The surface that this nanobody covered on its target, an NADPH-dependent FMN reductase from Gracilibacillus, was a largely hydrophobic stretch of β-strand flanked by helices and loops.

Target sequence: MIMNNQSFIDELLENKEYTTEPHTTWSKKIEALDGFIFVTPEYNNNIPSGLKDHIDYLGSEWHHKAAGIVSYGSTLGIAASLALRTTLANLKIAAVEPQGAFSLFNDFEHIAIFKPMEVHHKRLEELIDDVVAWSTALQSIRKSQVLA

Starting nanobody: QVQLQESGGGLVQAGGSLRLSCAASGGTFGLVYMAWFRQAPGKAREFAAGIFVSLGLTDYEDSVKGRFTISRDNAKNTMYLQMNSLKPEDTAVYYCAAAQFVIIGARHSPENYDYWGKGTQVTVSS

Co-folded model of the target and the binder:
């Protein structure tokens, strides 16, 4: 599928004499990964337009991989994380249940000082563990589909 | 439009120190991650160090760990790179970069970054 992601594509083409080399580099980087952790703020109840552009620029490179989400904002970035989950589901990415959700007012000072705050530490460990586990499991699905 | 301006580069003897600065201006609201990339003569631009703007978490390329320290002054919208124990192989143009988001597995890729400075030369003599 060719994605019409004008802002991201225009920036790359403008800077590269309109070659596919930047697209190829991004495509190869994502394709080589088994899983992702997205770290994003919340703007207007959604993810930033730049993140959506990077996601939309690719297609099958995302499929059958796992992801975790870390969001932050004045309301923990919850609306952005929910919007991202729907996007990831359409791209056949398994977004794991644990997520980081941080307040700009409470957790940012504490995150800089207190990564020890027990509830956040445990949630981030669960996130990482699940991303690793699901990423490993989904390798089998990708291998099976190539052979089928 | 976000604009990034590097400063603090120069000539230093091996074993010496330099501190690079990257001042961000324009619509800097919404930047999530900032990084230093470096490009030695004849080589590709490569990640050196990065920092989450609001979260404060840092990341370093293995060859600079323990010698370079990235930090940020939120009041001044300025990122710093303290470079200690400099070696001739640290000679490069150092670029400041900024992004509206990061994908952890791709944060070392230049394509993750939306904005770039013009670079500052660091030269380490033996």

All structures and binding outcomes here were computed, not measured. Numbering runs sequentially along each chain, not by an antibody scheme. Each candidate was made by swaps in the incumbent, the best nanobody so far.

The first candidate combined S54M, at a CDR2 serine touching target Phe108, with I103V, at a CDR3 isoleucine nestled against target Trp26, Phe36 and Phe38. Introducing the pair was predicted to lower binding. No reliable pose emerged, but the smaller valine may have underfilled the aromatic pocket.

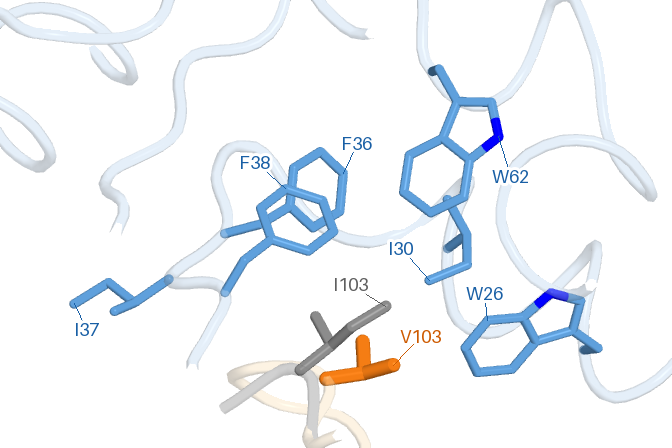
I103V is overlaid on the earlier pose, old side chain gray and new orange, with target residues including Trp26, Phe36 and Phe38 in blue. Throughout, dashed lines are the polar contacts of just the one model drawn; the text counts only contacts that most of the models share.

I103L altered the same pocket residue, while E111G removed a side chain lying against target Thr25 and Trp26. For this variant, modelled binding probably deteriorated. Its placement was uncertain, though glycine plausibly sacrificed packing and loosened CDR3.

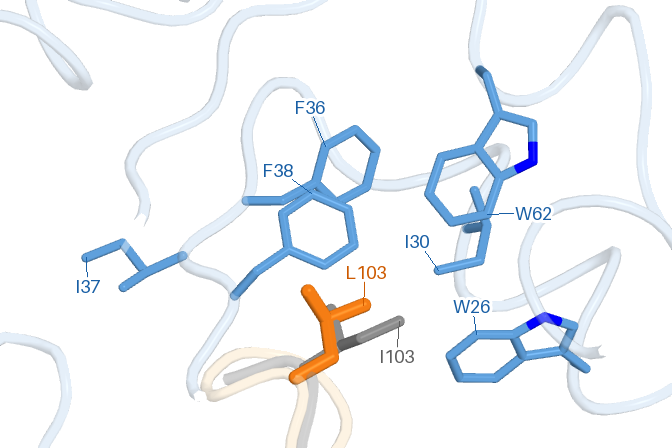
I103L is shown among target Trp26, Phe36 and Phe38.

I103L returned with L31R, I104L and A106L. Binder Leu31 had grazed target Tyr43, Ile104 had lain along target Ile37 and Val39, and Ala106 had touched target Trp26 and Lys29. In the computational screen, the set was predicted to strengthen binding, and it became the incumbent. In a shifted pose, Leu103 and Leu104 kept their predecessors' contacts, Arg31 had no stable partner, and Leu106 also reached target Leu33. Target Lys29 gained a hydrogen bond from binder Ser109 and a salt bridge from Glu111. Fuller coverage of the helix may have helped, although no swap was isolated.

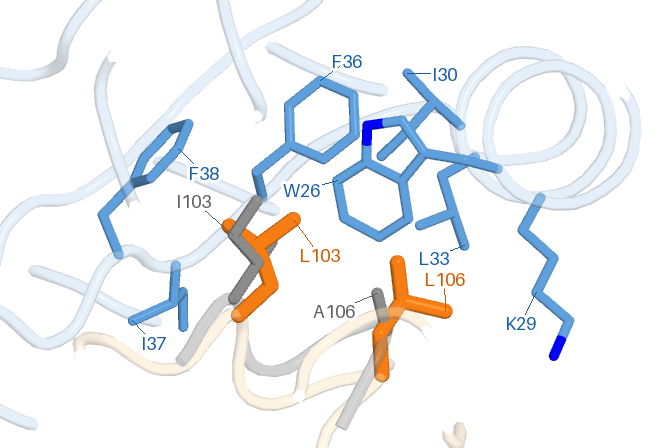
I103L and A106L appear beside target Trp26, Lys29, Leu33 and Phe36.

Next came F29S, Q100H, L104I and S109D, at residues contacting target Tyr43, Gly50, Ile37 and Lys29, respectively. Introducing them was expected to lower binding sharply. With no dependable pose, the cause stayed unresolved; losing the phenylalanine ring or glutamine's hydrogen bond could have contributed.

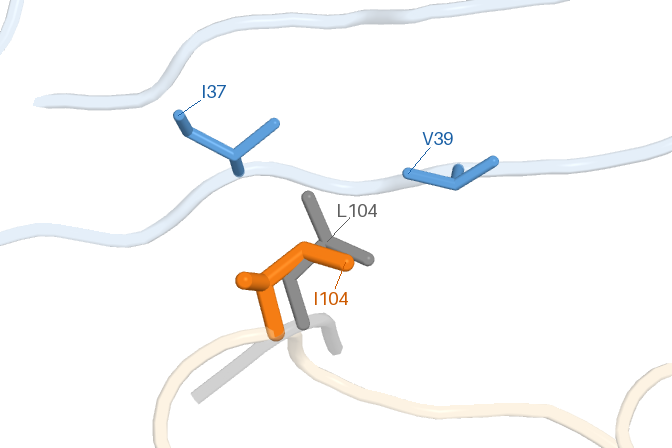
L104I is shown with target Ile37 and Val39.

V32L lengthened a CDR1 residue resting on target Pro41, and H108R replaced one without a lasting contact. For this variant, modelled binding probably improved, and both swaps were kept. Leu32 spanned target Val39, Pro41 and Tyr72, while Arg108 remained unengaged. Broader hydrophobic packing was a plausible reason, though a contribution from arginine could not be excluded.

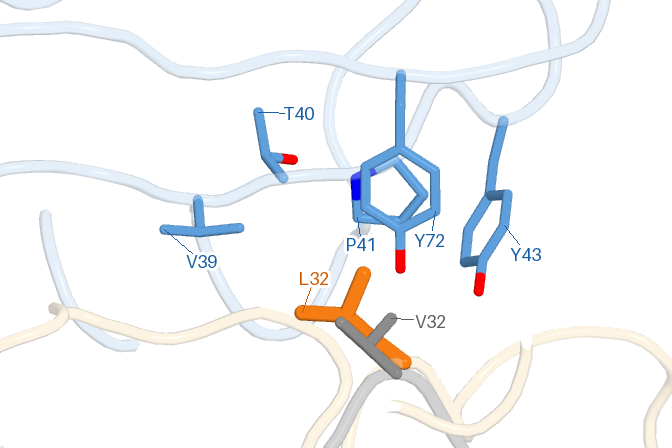
V32L appears near target Val39, Pro41 and Tyr72.

F29L and F52L removed rings lying on target Tyr43 and Val39, while S109G and P110F changed residues that respectively hydrogen-bonded to and brushed target Lys29. The screen predicted weaker binding. Phe110 found target Pro22 and Leu52 met target Tyr72, but the nanobody shifted, the serine's hydrogen bond vanished, and binder positions 29 and 32 disengaged. The losses apparently outweighed the gains.

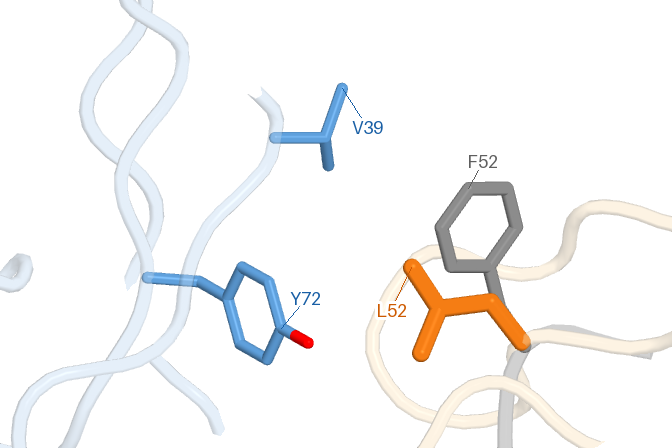
F52L is shown with target Val39 and Tyr72.

V102Y changed a residue paired through its backbone with target Val39, and D114Y one that skimmed target Gly50 and His54. Introducing both tyrosines was predicted to lower binding greatly. The complex could not be modelled confidently; a bulky ring at 102 may have obstructed strand pairing.

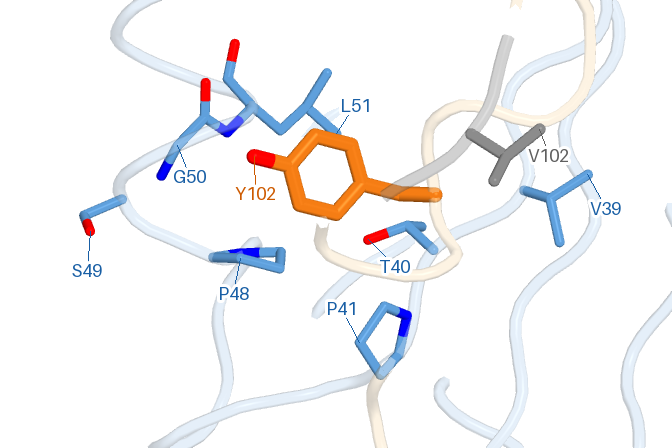
V102Y is overlaid on the earlier pose near target Val39, Pro41 and Pro48.

F29S and L106A trimmed side chains that touched, respectively, target Tyr43 and the target patch of Trp26, Lys29 and Leu33. For this variant, modelled binding probably deteriorated severely. The pose moved, Ser29 had no stable partner, and Ala106 retained only target Lys29. Stripping hydrophobic surface from two loops at once was the likely cost.

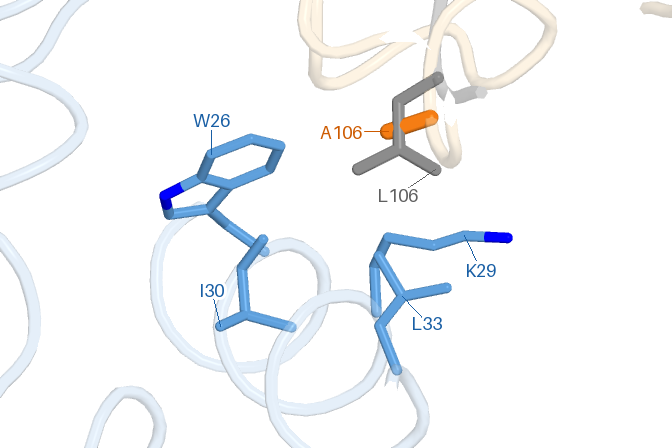
L106A appears beside target Trp26, Lys29 and Leu33.

Q100F replaced a glutamine that lay on target Pro48 and hydrogen-bonded to the backbone of target Gly50; Y115Q changed a residue with no persistent contact. The screen predicted weakened binding. Phe100 only grazed target Pro41 and Pro48, and Gln115 stayed free, suggesting that a hydrogen bond had been traded for little packing.

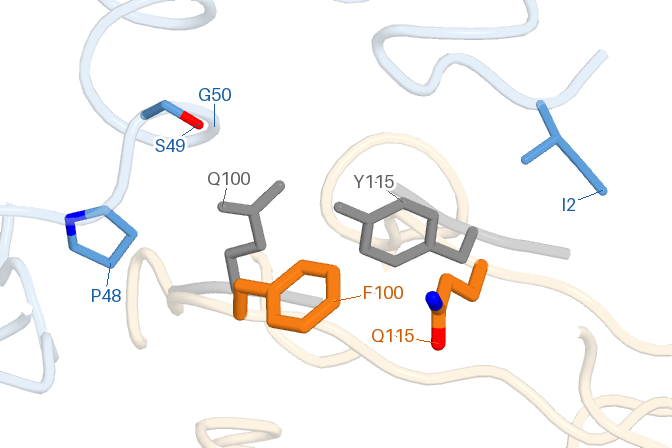
Q100F and Y115Q are shown with target Ile2, Pro48 and Gly50.

Another candidate carried L55N, L106R, E111P and N112R. Binder Leu55 had touched target Phe108, Leu106 had covered the helical patch, Glu111 had paired with target Lys29, and Asn112 had brushed target Trp26 and His54. Introducing these swaps was expected to lower binding steeply. No trustworthy pose resulted, but removing a salt bridge while adding positive charge near a lysine was plausibly unfavorable.

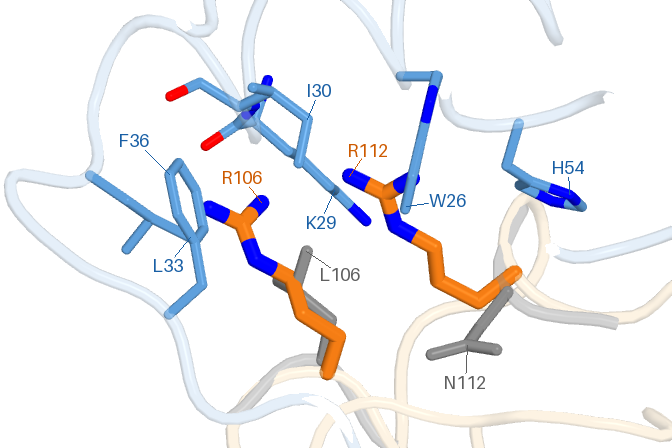
L106R and N112R are overlaid on the earlier pose near target Trp26, Lys29 and His54.

L104Y and L106Y enlarged the leucines on target Ile37 and the helical patch. For the double variant, modelled binding probably deteriorated badly. Its geometry was uncertain; one or both sites may have been unable to accommodate a rigid ring with a polar tip.

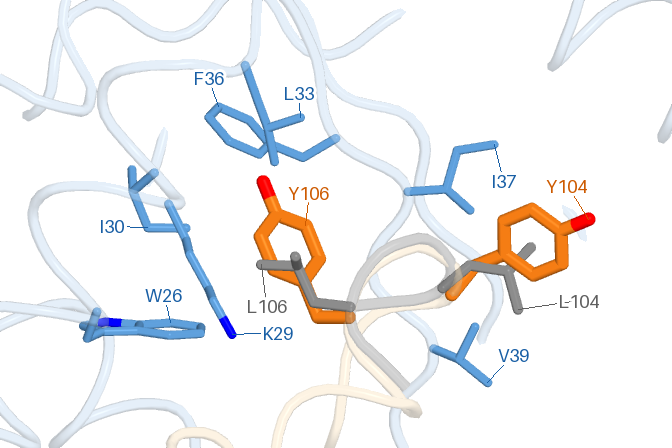
L104Y and L106Y are overlaid on the earlier pose beside target Trp26, Leu33 and Ile37.

T28S in CDR1 and L57W in CDR2 changed residues that had no consistent target contact. The screen predicted stronger binding, and this candidate became the incumbent. Trp57 settled against target Ile9 and Phe102, whereas Ser28 merely brushed target Tyr43. As the pose shifted, binder Phe29 and Leu32 lost contacts, while Arg31 engaged target Pro41, Tyr43 and the Glu42 backbone. The large indole probably recruited additional hydrophobic surface, though its effect was not separated from that of T28S.

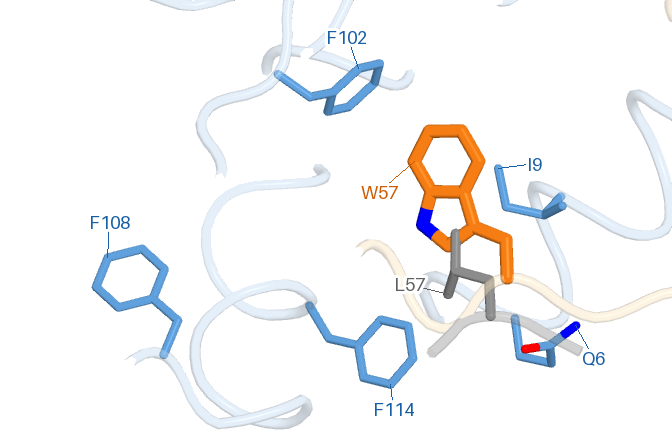
L57W is shown with target Gln6, Ile9 and Phe102.

F52L shrank a side chain on target Val39 and Tyr72, and L103F enlarged the occupant of the aromatic pocket. Introducing them was predicted to lower binding markedly. Leu52 lost target Val39; Phe103 lost target Phe36 but reached target Ile30, Leu51 and Trp62. The contacts alone did not explain so large a decline, although the pocket may have been crowded.

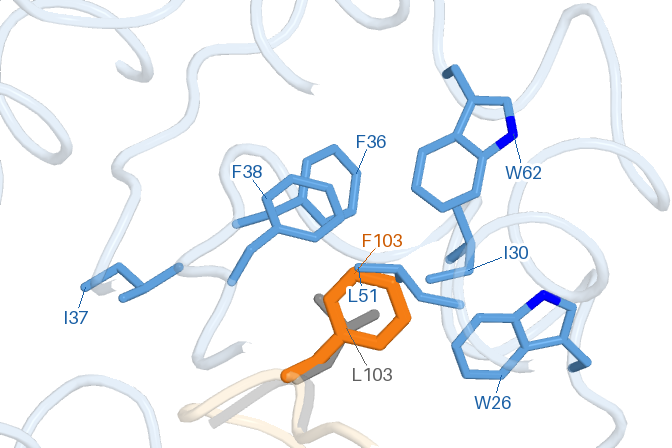
L103F appears among target Trp26, Phe36, Phe38 and Trp62.

Q100H, F101S, S109Y and N112L all fell in CDR3. Gln100 and Ser109 had hydrogen-bonded to target Gly50 and Lys29, Phe101 had covered target Thr40, Gly50, Leu51 and His54, and Asn112 had skimmed target Trp26 and His54. For this variant, modelled binding probably deteriorated greatly. In the altered pose, His100 bonded to target Tyr43 and Leu112 met target Trp26, but both earlier hydrogen bonds disappeared and Ser101 kept only target Thr40 and Leu51. The new contacts evidently failed to compensate.

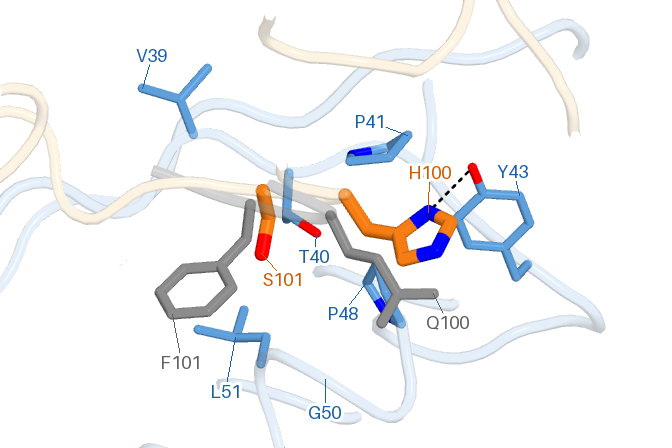
F101S and Q100H are shown near target Thr40, Tyr43, Pro48 and Leu51.

L55Y and G56T changed a leucine lying on target Tyr72 and a glycine grazing target Gln6. The screen predicted weaker binding. Tyr55 moved to target Ala112 and Thr56 brushed target Phe114, while binder Trp57 lost target Phe102. Extra bulk in the CDR2 turn may have displaced better packing.

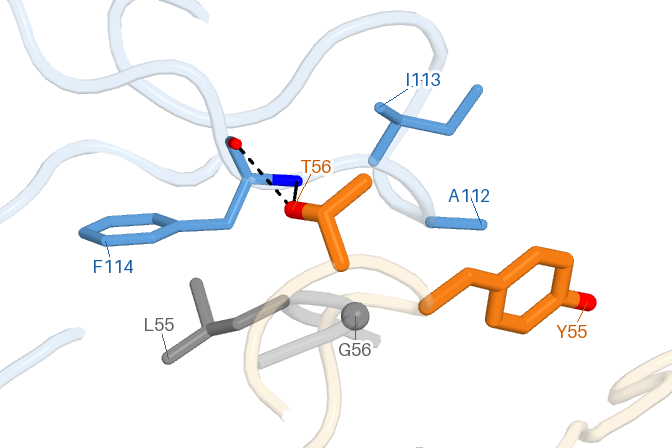
L55Y and G56T appear near target Ala112, Ile113 and Phe114, with the old binder overlaid on the new pose.

L104I, L106G, R108H and S109D altered residues touching, respectively, target Leu12, Leu13 and Ile37; the helical patch; target Tyr18; and target Lys29. Introducing them was expected to lower binding drastically. No reliable structure was available to apportion the loss, but glycine at 106 would have removed that position's side-chain packing.

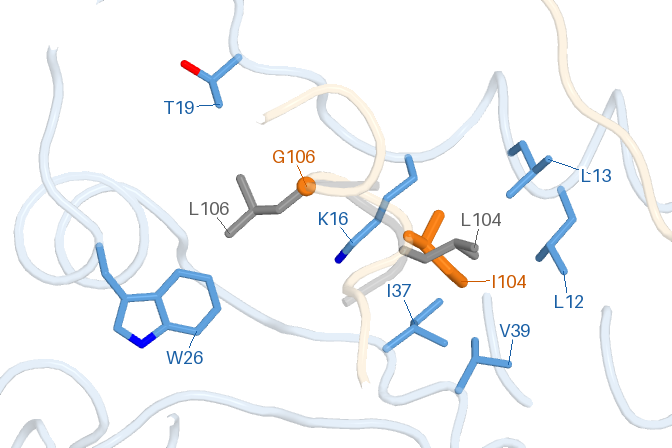
L104I and L106G are overlaid on the earlier pose near target Leu12, Leu13, Trp26 and Ile37.

The best design was therefore the candidate that added T28S and L57W to L31R, V32L, I103L, I104L, A106L and H108R. Its interface was modelled confidently, and it was predicted to bind far better than the start.

Final nanobody: QVQLQESGGGLVQAGGSLRLSCAASGGSFGRLYMAWFRQAPGKAREFAAGIFVSLGWTDYEDSVKGRFTISRDNAKNTMYLQMNSLKPEDTAVYYCAAAQFVLLGLRRSPENYDYWGKGTQVTVSS

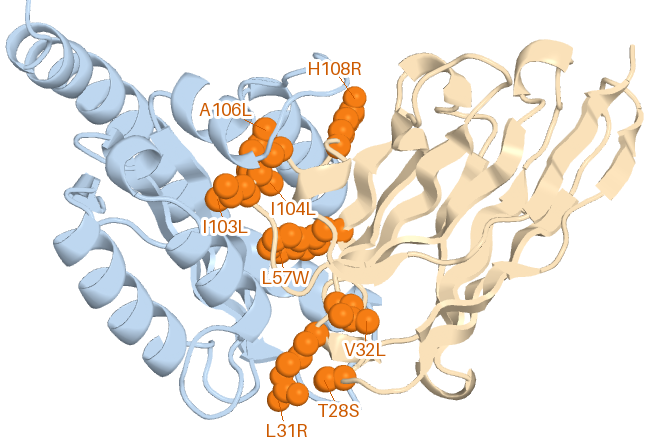
The final complex has the target in pale blue and the binder in pale orange, with side chains that differ from the start as orange spheres.

The predictions favored a CDR3 whose backbone at 102 and 104 paired with target Val39 and Ile37, supported by phenylalanine at 101, valine at 102 and leucines at 103, 104 and 106. Around that core, they favored binder Gln100 bonded to the target Gly50 backbone, and binder Ser109 and Glu111 engaging target Lys29. Aromatic residues at binder 52 and 57 extended the hydrophobic footprint, and binder Arg31 lay against target Pro41 and Tyr43. Because swaps always came in groups, the cautions remained inferences: the predictions disfavored aromatic rings at binder 102 to 104, tiny, charged or aromatic residues at 106, smaller side chains at 29, 52 or 101, added bulk at 55 and 56, and loss of the polar contacts at the rim.